# Nanobody substitutions at the surface of HypA

The nanobody covers a largely helical surface near the N-terminus of hydrogenase maturation factor HypA, from the Bacteroidota/Chlorobiota group, where hydrophobic side chains lie among polar and charged ones. All structures and binding effects here are predicted, not measured.

Target sequence: MHELSIVLNIIDIAESEAVKAGAVAVKRIELDIGKLSTVEPMAFDFAWKQAVRSTMLEHAERVTNYVSGKGRCTECGTVFGMNELYDPCPACGSFLSEVIEGRELQVKSINIDS

Starting nanobody: QVQLVESGGGMVQPGGSLRLSCAASGFTLSDHSMSWVRRAPGKGPEWVSTIARETGRTSYAESVEGRFTISRDNAKNTLYLQMNSLKPEDTALYYCAKHEVEGLDVGPLYWGQGTQVTVSS

A model of the two together, with the target as the first chain:
């Protein structure tokens, strides 16, 4: 359900934006999906192929940018790369950090052929 | 409080018909895209159909196209799925789902408890 739910909402966003622009089809869609978002790429691909059928995105090129995790330690202020939620700060060992990148779930852009 | 209540499921012979209903409360149904999703025994979720907000554009999975029709009655705030020419492969728990989007950010899908459809001879 997680990946399918995300895909259905992405299609909704993209079609709404395309309709506002007076388009009949989406040519290209670019997505930002954070690596810390728990989206499995293969499950996402499967859900996408299922759900785009007969939509304005059926023949669209999909570019998915998987955004690397980045955190800021709340104890010492160090900005560091995160591979998983709750990775410890490499400078001070604290597990208290703010995730500043890697949780994106958004439509970055669409390109229409109107 | 958002609430979706599915009904109209049941047992039917192959080739039969059913109409599923999804009564919505706590929001105006036509302001949101709505979907039907089904889950067959032992399988993951499968998208069935969507009706787009505002325009009413409909779309269908290949496996149901030509046999199923999604519709809504805005006066009754109710979503429907008319299912014709039912096959044993259509046996599943059918869920009504409300899309939730804010600008370009992806929100959660909200869905009900489901209604069981069983197609067998």
């Amino acid at each position: 359900m997680h990946e399918l739910s995300i895909v259905l909402n992405i299609i909704d966003i993209a079609e709404s934006e395309a309709v506002k622009a007076g388009a009949v089809a989406v040519k290209r869609i670019e997505l930002d999906i954070g690596k810390l978002s728990t989206v499995e790429p293969m499950a996402f691909d499967f859900a996408w192929k299922q759900a785009v059928r007969s939509t304005m995105l059926e023949h669209a090129e999909r570019v998915t940018n998987y955004v690397s995790g980045k955190g800021r330690c709340t104890e010492c202020g160090t900005v560091f790369g995160m591979n998983e939620l709750y990775d410890p700060c490499p400078a001070c060992g604290s597990f208290l950090s703010e995730v500043i990148e890697g949780r994106e779930l958004q439509v970055k852009s669409i390109n229409i052929d109107s | 409080q958002v609430q979706l209540v599915e009904s109209g499921g049941g047992m039917v012979q192959p080739g039969g018909s059913l109409r599923l209903s999804c009564a919505a409360s706590g929001f105006t149904l036509s302001d949101h895209s709505m979907s039907w999703v089904r889950r067959a025994p032992g399988k993951g979720p499968e998208w069935v159909s969507t009706i787009a907000r505002e325009t009413g554009r409909t779309s269908y999975a290949e496996s149901v196209e030509g046999r199923f029709t999604i519709s809504r009655d805005n006066a009754k705030n109710t979503l429907y799925l008319q299912m014709n020419s039912l096959k044993p492969e259509d046996t599943a728990l059918y869920y009504c789902a409300k899309h939730e989007v804010e600008g370009l950010d992806v929100g959660p899908l909200y869905w009900g408890q489901g209604t069981q459809v069983t197609v067998s001879s």

Numbering is sequential along each chain, not by an antibody scheme. Residues belong to the nanobody unless marked as the target's. Each candidate modifies the running best, initially the starting nanobody, and is compared with it.

## His99Trp and Val106Trp

In CDR3, His99 touches target Leu8 and hydrogen-bonds to target Asp12, while Val106 rests against target Ile6, Ile10 and Leu105. What do two tryptophans do?

Result: The candidate ranks far worse, with no reliable pose. Crowding at either site is a possible cause.

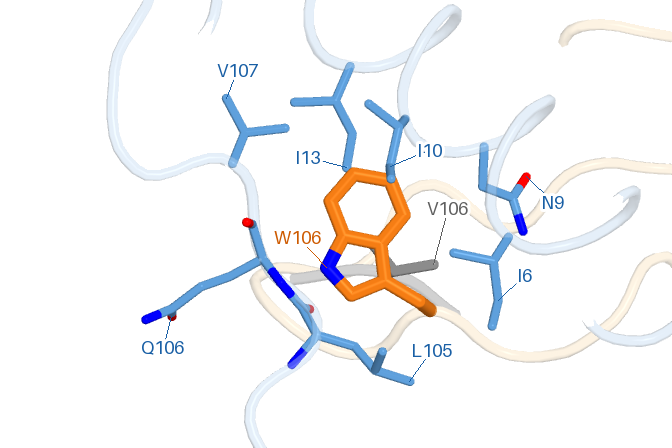
Val106Trp overlaid on the earlier pose (old side chain gray, new orange), with target Ile6, Ile10 and Leu105 in blue. Only one of the repeated predictions is pictured each time, with dashes for its possible hydrogen bonds; the text counts only contacts that most of the models share.

## Ala52Trp and Asp105Arg

Ala52 in CDR2 has no steady contact, and Asp105 in CDR3 grazes target Ile13, Leu105 and Gln106. How do larger residues fare?

Result: The pair is predicted to improve binding and becomes the running best. Trp52 lies against target Ile11, Asp12 and Thr55, plausibly covering surface that alanine cannot reach; Arg105 stays peripheral. Ser59 gains a hydrogen bond to the backbone of target Arg53, while Arg57 loses its salt bridge to target Glu15.

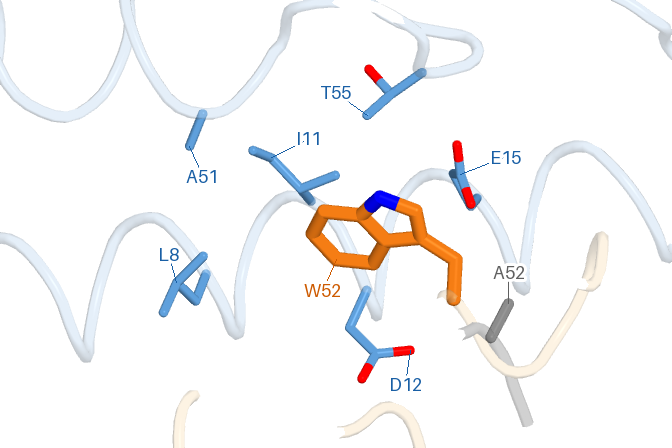
Ala52Trp with target Ile11, Asp12 and Thr55.

## Ser33Tyr and Pro108Gln

Ser33 in CDR1 hydrogen-bonds to target Asp12, and Pro108 in CDR3 brushes target Asn9. Do longer polar side chains help?

Result: They are predicted to be strongly deleterious, and no dependable pose emerges. Tyrosine may not fit, or glutamine may alter the loop's shape.

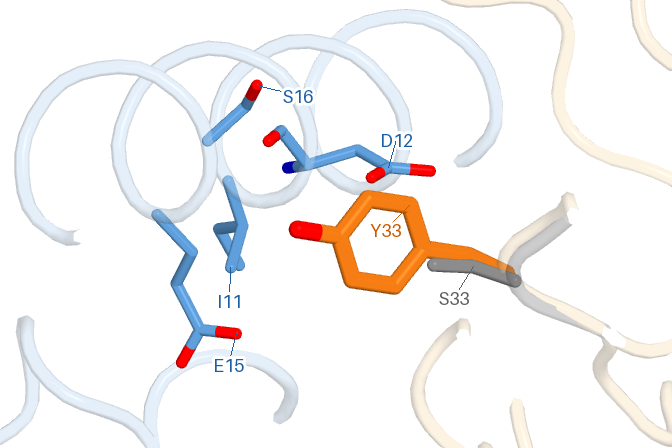
Ser33Tyr overlaid on the earlier pose, near target Asp12 and Glu15.

## Trp52Ala and Leu104Asp

Trp52 covers target Ile11, Asp12 and Thr55. Leu104 in CDR3 touches target Glu17 and pairs backbones with target Val107. What follows from making both less hydrophobic?

Result: The candidate underperforms badly in silico. Ala52 has no steady contact, and Asp104 keeps only the backbone bond. Lost packing probably outweighs the restored bridge from Arg57 to target Glu15.

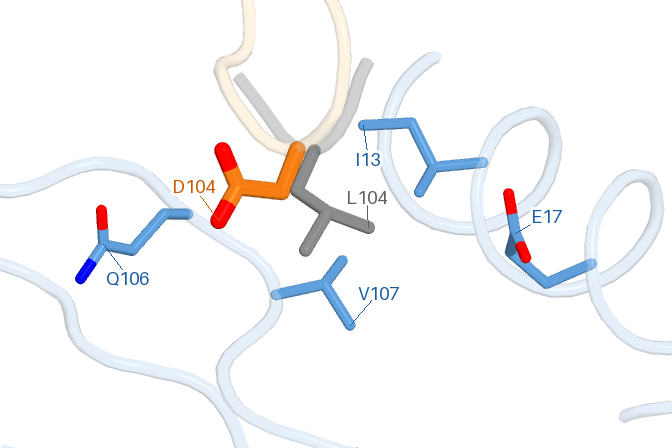
Leu104Asp with target Glu17 and Val107.

## Trp52Ala and Arg105Thr

Arg105 only skims target Ile13 and Leu105. What if it becomes threonine while the Trp52 ring leaves target Ile11?

Result: This is expected to reduce affinity. Thr105 skims the same residues and Ala52 merely grazes target Glu15, so the missing ring is the likelier cause.

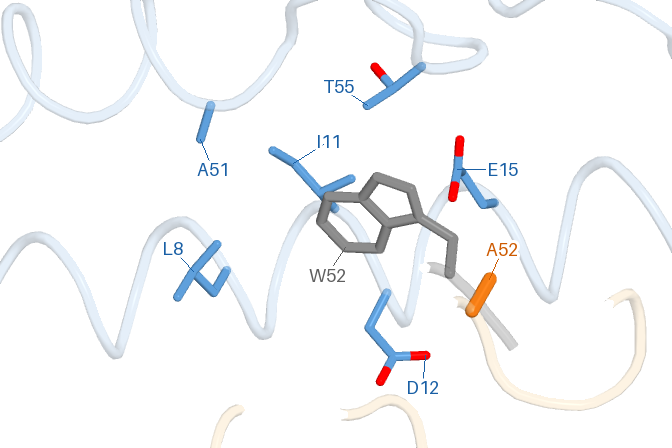
Trp52Ala with target Ile11, Asp12 and Thr55.

## Glu54Ile and Leu104Asp

Glu54 in CDR2 touches target Glu15 and hydrogen-bonds to target Ser16; Leu104 meets target Glu17. Does relocating the negative charge matter?

Result: The pair is predicted to be neutral and is not kept. Ile54 contacts target Ser16 and Val19, perhaps offsetting the loss of position 104's packing and backbone bond.

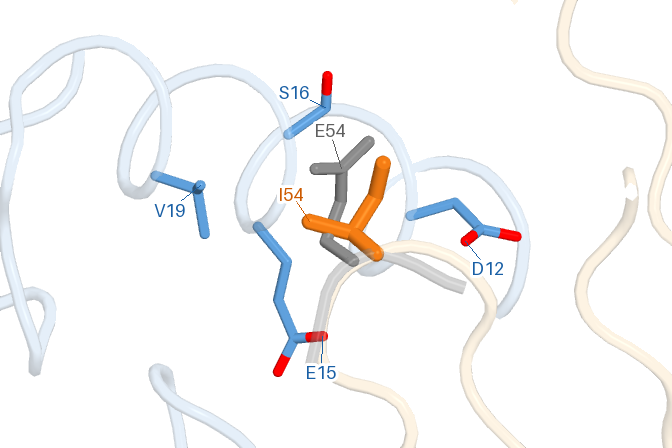
Glu54Ile with target Ser16 and Val19.

## Val101Ile and Gly107Arg

In CDR3, Val101 sits against target Asn9, Asp12 and Ile13, and the Gly107 backbone bonds to that asparagine. What does added bulk do?

Result: The ranking hardly moves, and the running best stands. Ile101 still meets target Asp12 and Ile13, and Arg107 retains the backbone bond, which apparently does not require glycine.

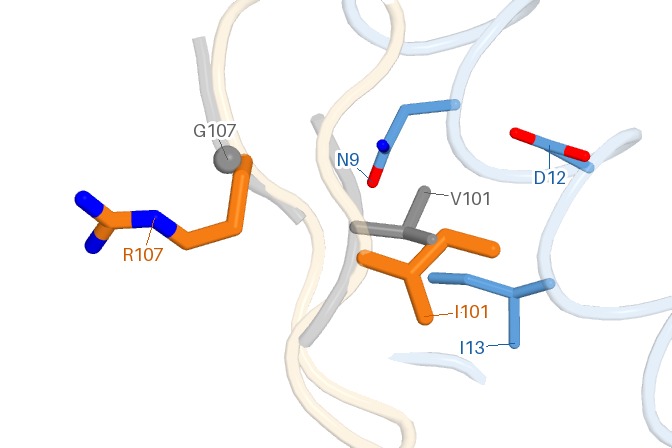
Val101Ile and Gly107Arg with target Asn9, Asp12 and Ile13.

## Trp52His and Thr55Phe

Trp52 lies over target Ile11, and the nanobody's Thr55, also in CDR2, touches target Met56. How does a smaller ring at 52 combine with a new one at 55?

Result: The combination is predicted to impair binding. His52 hydrogen-bonds to target Glu15 and Phe55 reaches target Val19, but these seem not to replace the former packing.

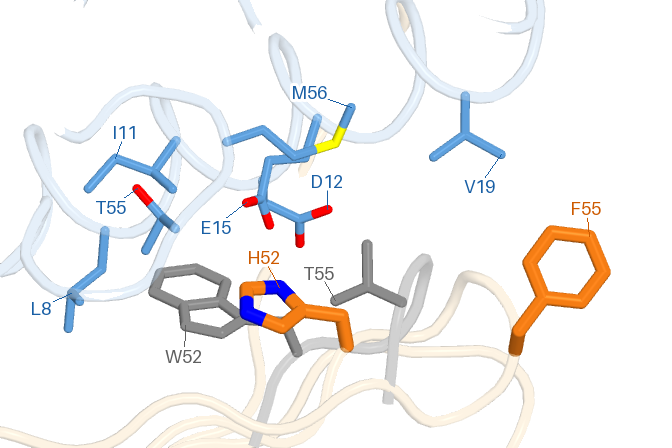
Trp52His and Thr55Phe with target Ile11, Glu15, Val19 and Met56.

## Arg57His and Leu104His

Arg57 in CDR2 bonds to the backbone of target Ser54, and Leu104 leans on target Glu17. Can histidines serve?

Result: Predicted binding is essentially unchanged, and neither is kept. His104 preserves leucine's contacts. His57 loses the hydrogen bond, suggesting that it contributes little.

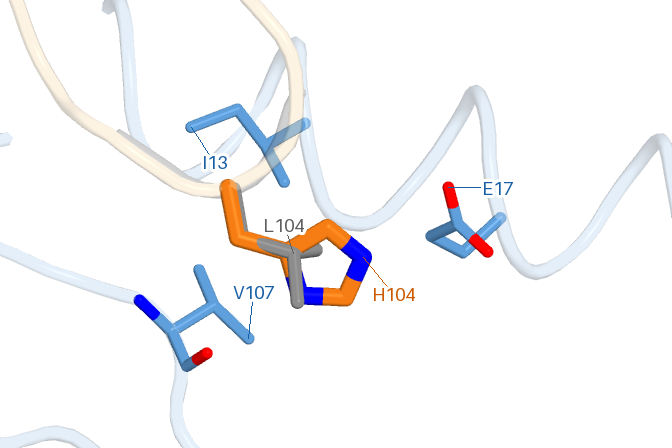
Leu104His with target Glu17 and Val107.

## Glu54Leu and Arg57Tyr

Glu54 and Arg57 hydrogen-bond to target Ser16 and Ser54, respectively. How do uncharged replacements compare?

Result: They rank worse. Leu54 meets target Ser16 and Val19, while Tyr57 scarcely reaches target Ser54. Both bonds disappear, but each is also lost in a neutral candidate, so the contacts offer no clear explanation.

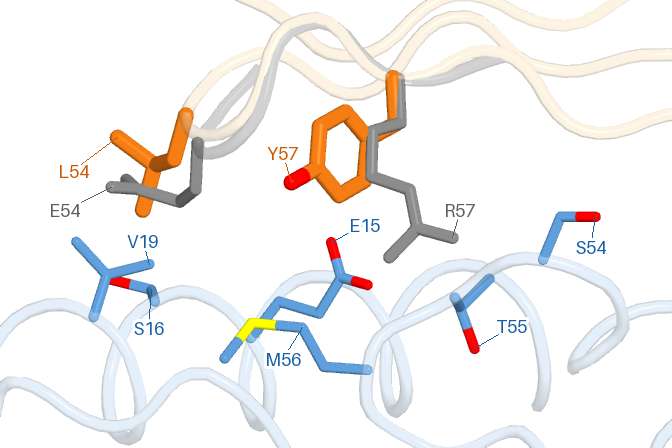
Glu54Leu and Arg57Tyr with target Ser16, Val19 and Ser54.

## Ser30Gly and Arg105Gln

Ser30 in CDR1 makes no lasting contact, and Arg105 brushes target Ile13 and Leu105. Do these outlying positions matter?

Result: No real change in affinity is expected, so the running best stays. Gly30 remains out of contact; Gln105 gains a hydrogen bond to target Gln106, perhaps too exposed to add much.

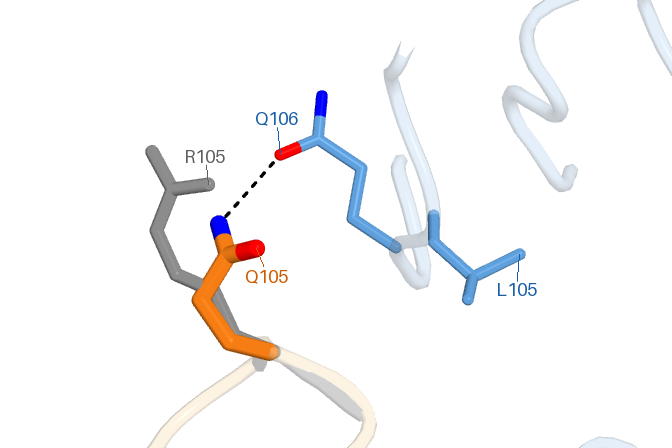
Arg105Gln with target Leu105 and Gln106.

## Trp52Ile and Gly107Pro

Trp52 spans target Ile11, Asp12 and Thr55, while Gly107 bonds to target Asn9. What do a branched side chain and a stiffer backbone bring?

Result: The candidate underperforms in silico. Pro107 keeps the bond, but Ile52 contacts target Glu15 instead, and His99 loses its hydrogen bond to target Asp12. Hydrophobicity without tryptophan's shape may be insufficient.

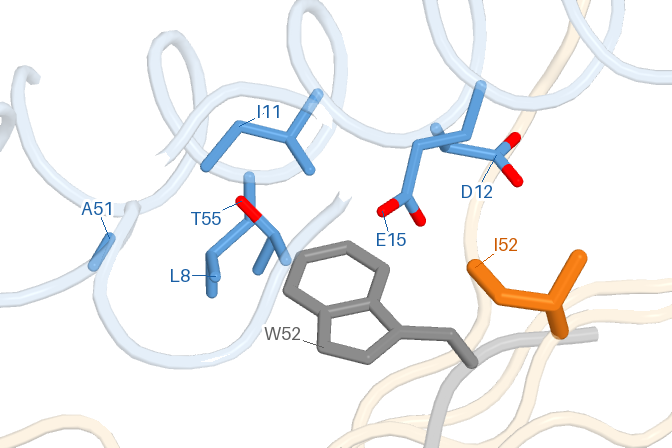
Trp52Ile with target Ile11, Asp12 and Glu15.

## Glu54Thr and His99Arg

Glu54 touches target Glu15 and Ser16, and His99 bonds to target Asp12. Do threonine and arginine suit this acidic stretch?

Result: Together they are predicted to be deleterious. Thr54 hydrogen-bonds to target Glu15, while Arg99 bonds to target Ser5 rather than the aspartate. That switch may be costly, though neither substitution is tested alone.

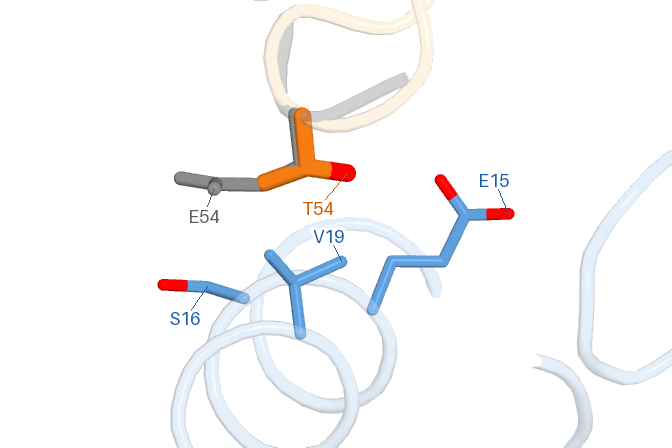
Glu54Thr with target Glu15, Ser16 and Val19.

## Thr58Asn and Ser59Asp

In CDR2, Thr58 grazes target Ser54, and Ser59 bonds to the backbone of target Arg53. What do other polar residues offer?

Result: The candidate ranks about level and is set aside. Asn58 has no steady contact, Asp59 rests on target Ser54, and Arg57 regains its bridge to target Glu15, possibly balancing the lost serine bond.

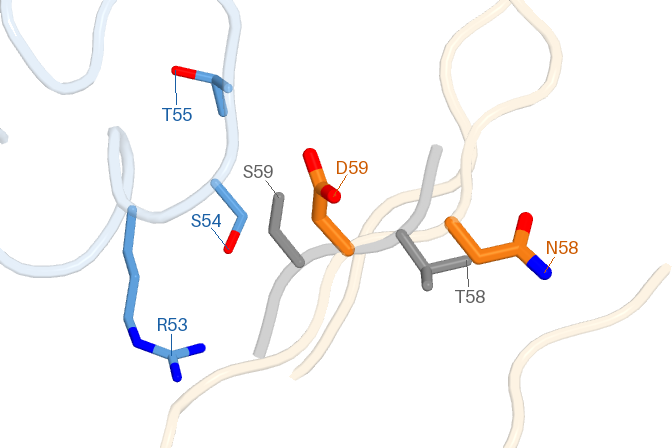
Thr58Asn and Ser59Asp with target Arg53 and Ser54.

## Trp52Ala and Glu54Ile

Trp52 covers target Ile11, and Glu54 bonds to target Ser16. What if hydrophobic bulk moves from 52 to 54?

Result: Affinity is expected to fall. Ile54 reaches target Val19, but Ala52 makes little contact and His99 loses its bond to target Asp12. The new packing apparently cannot replace the ring's.

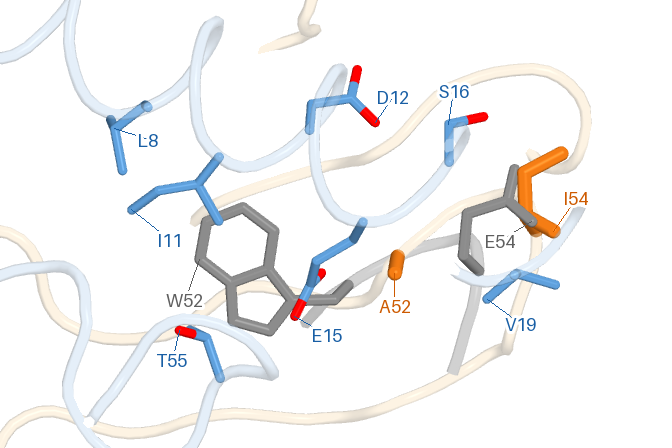
Trp52Ala and Glu54Ile with target Ile11, Ser16 and Val19.

## Arg53Leu and Arg57Gly

The nanobody's Arg53 forms a salt bridge with target Asp12, and Arg57 bonds to target Ser54. What happens without these CDR2 arginines?

Result: The candidate outperforms the running best in silico and replaces it. Neither new residue has a steady contact, although His99 adds packing against target Asp12. The contacts do not readily explain the gain; the loop may settle more easily.

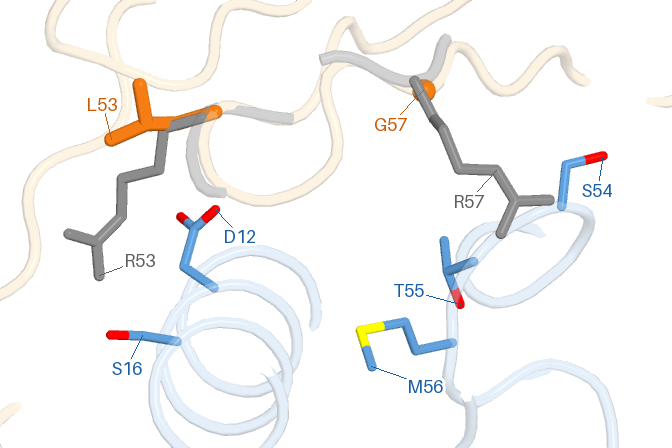
Arg53Leu and Arg57Gly with target Asp12 and Ser54.

## Glu54Asp and Pro108Gly

Glu54 now rests against target Glu15 and Ser16, while Pro108 has no lasting contact. How do a shorter acid and a freer backbone fare?

Result: The pair is predicted to be beneficial and is carried forward. Asp54 keeps both contacts, and neighbouring Thr55 gains a hydrogen bond to target Glu15. The Gly108 backbone bonds to target Asn9, and Leu109 meets target Leu8. Either substitution may let its loop fit more closely.

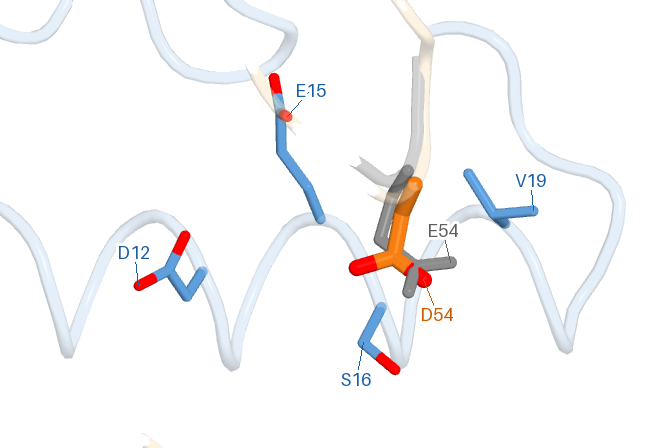
Glu54Asp with target Glu15 and Ser16.

## The overall best design

The overall best carries Ala52Trp, Arg53Leu, Glu54Asp, Arg57Gly, Asp105Arg and Pro108Gly. It ranks far better than the start, with a confidently predicted interface.

Final nanobody: QVQLVESGGGMVQPGGSLRLSCAASGFTLSDHSMSWVRRAPGKGPEWVSTIWLDTGGTSYAESVEGRFTISRDNAKNTLYLQMNSLKPEDTALYYCAKHEVEGLRVGGLYWGQGTQVTVSS

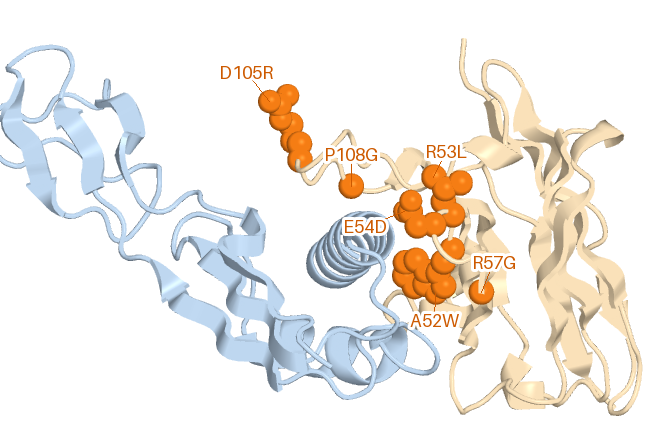
The final complex, with the target pale blue, the nanobody pale orange and substituted side chains as orange spheres.

## What this target wants from a binder

The predictions favor a broad aromatic side chain at 52, covering target Leu8, Ile11, Asp12 and Thr55. Every candidate that removes Trp52 ranks worse, although each carries a second substitution. They also favor keeping small, polar Ser33 and His99 as hydrogen-bond partners for target Asp12.

In the model, hydrophobic Val101, Val106 and Leu109 line the target's first helix, while the backbones of Gly107 and Gly108 engage target Asn9. Framework Trp47 covers target Leu4 and Leu8, and Glu65 pairs with target Arg53.

Leu53 with Gly57, and Asp54 with Gly108, are favored as pairs, while 104 and 105 appear more tolerant. The predictions argue against shrinking 52 and, less certainly, against bulky residues at 33, 99 or 106. They give little reason to trade broad packing for an extra salt bridge or hydrogen bond.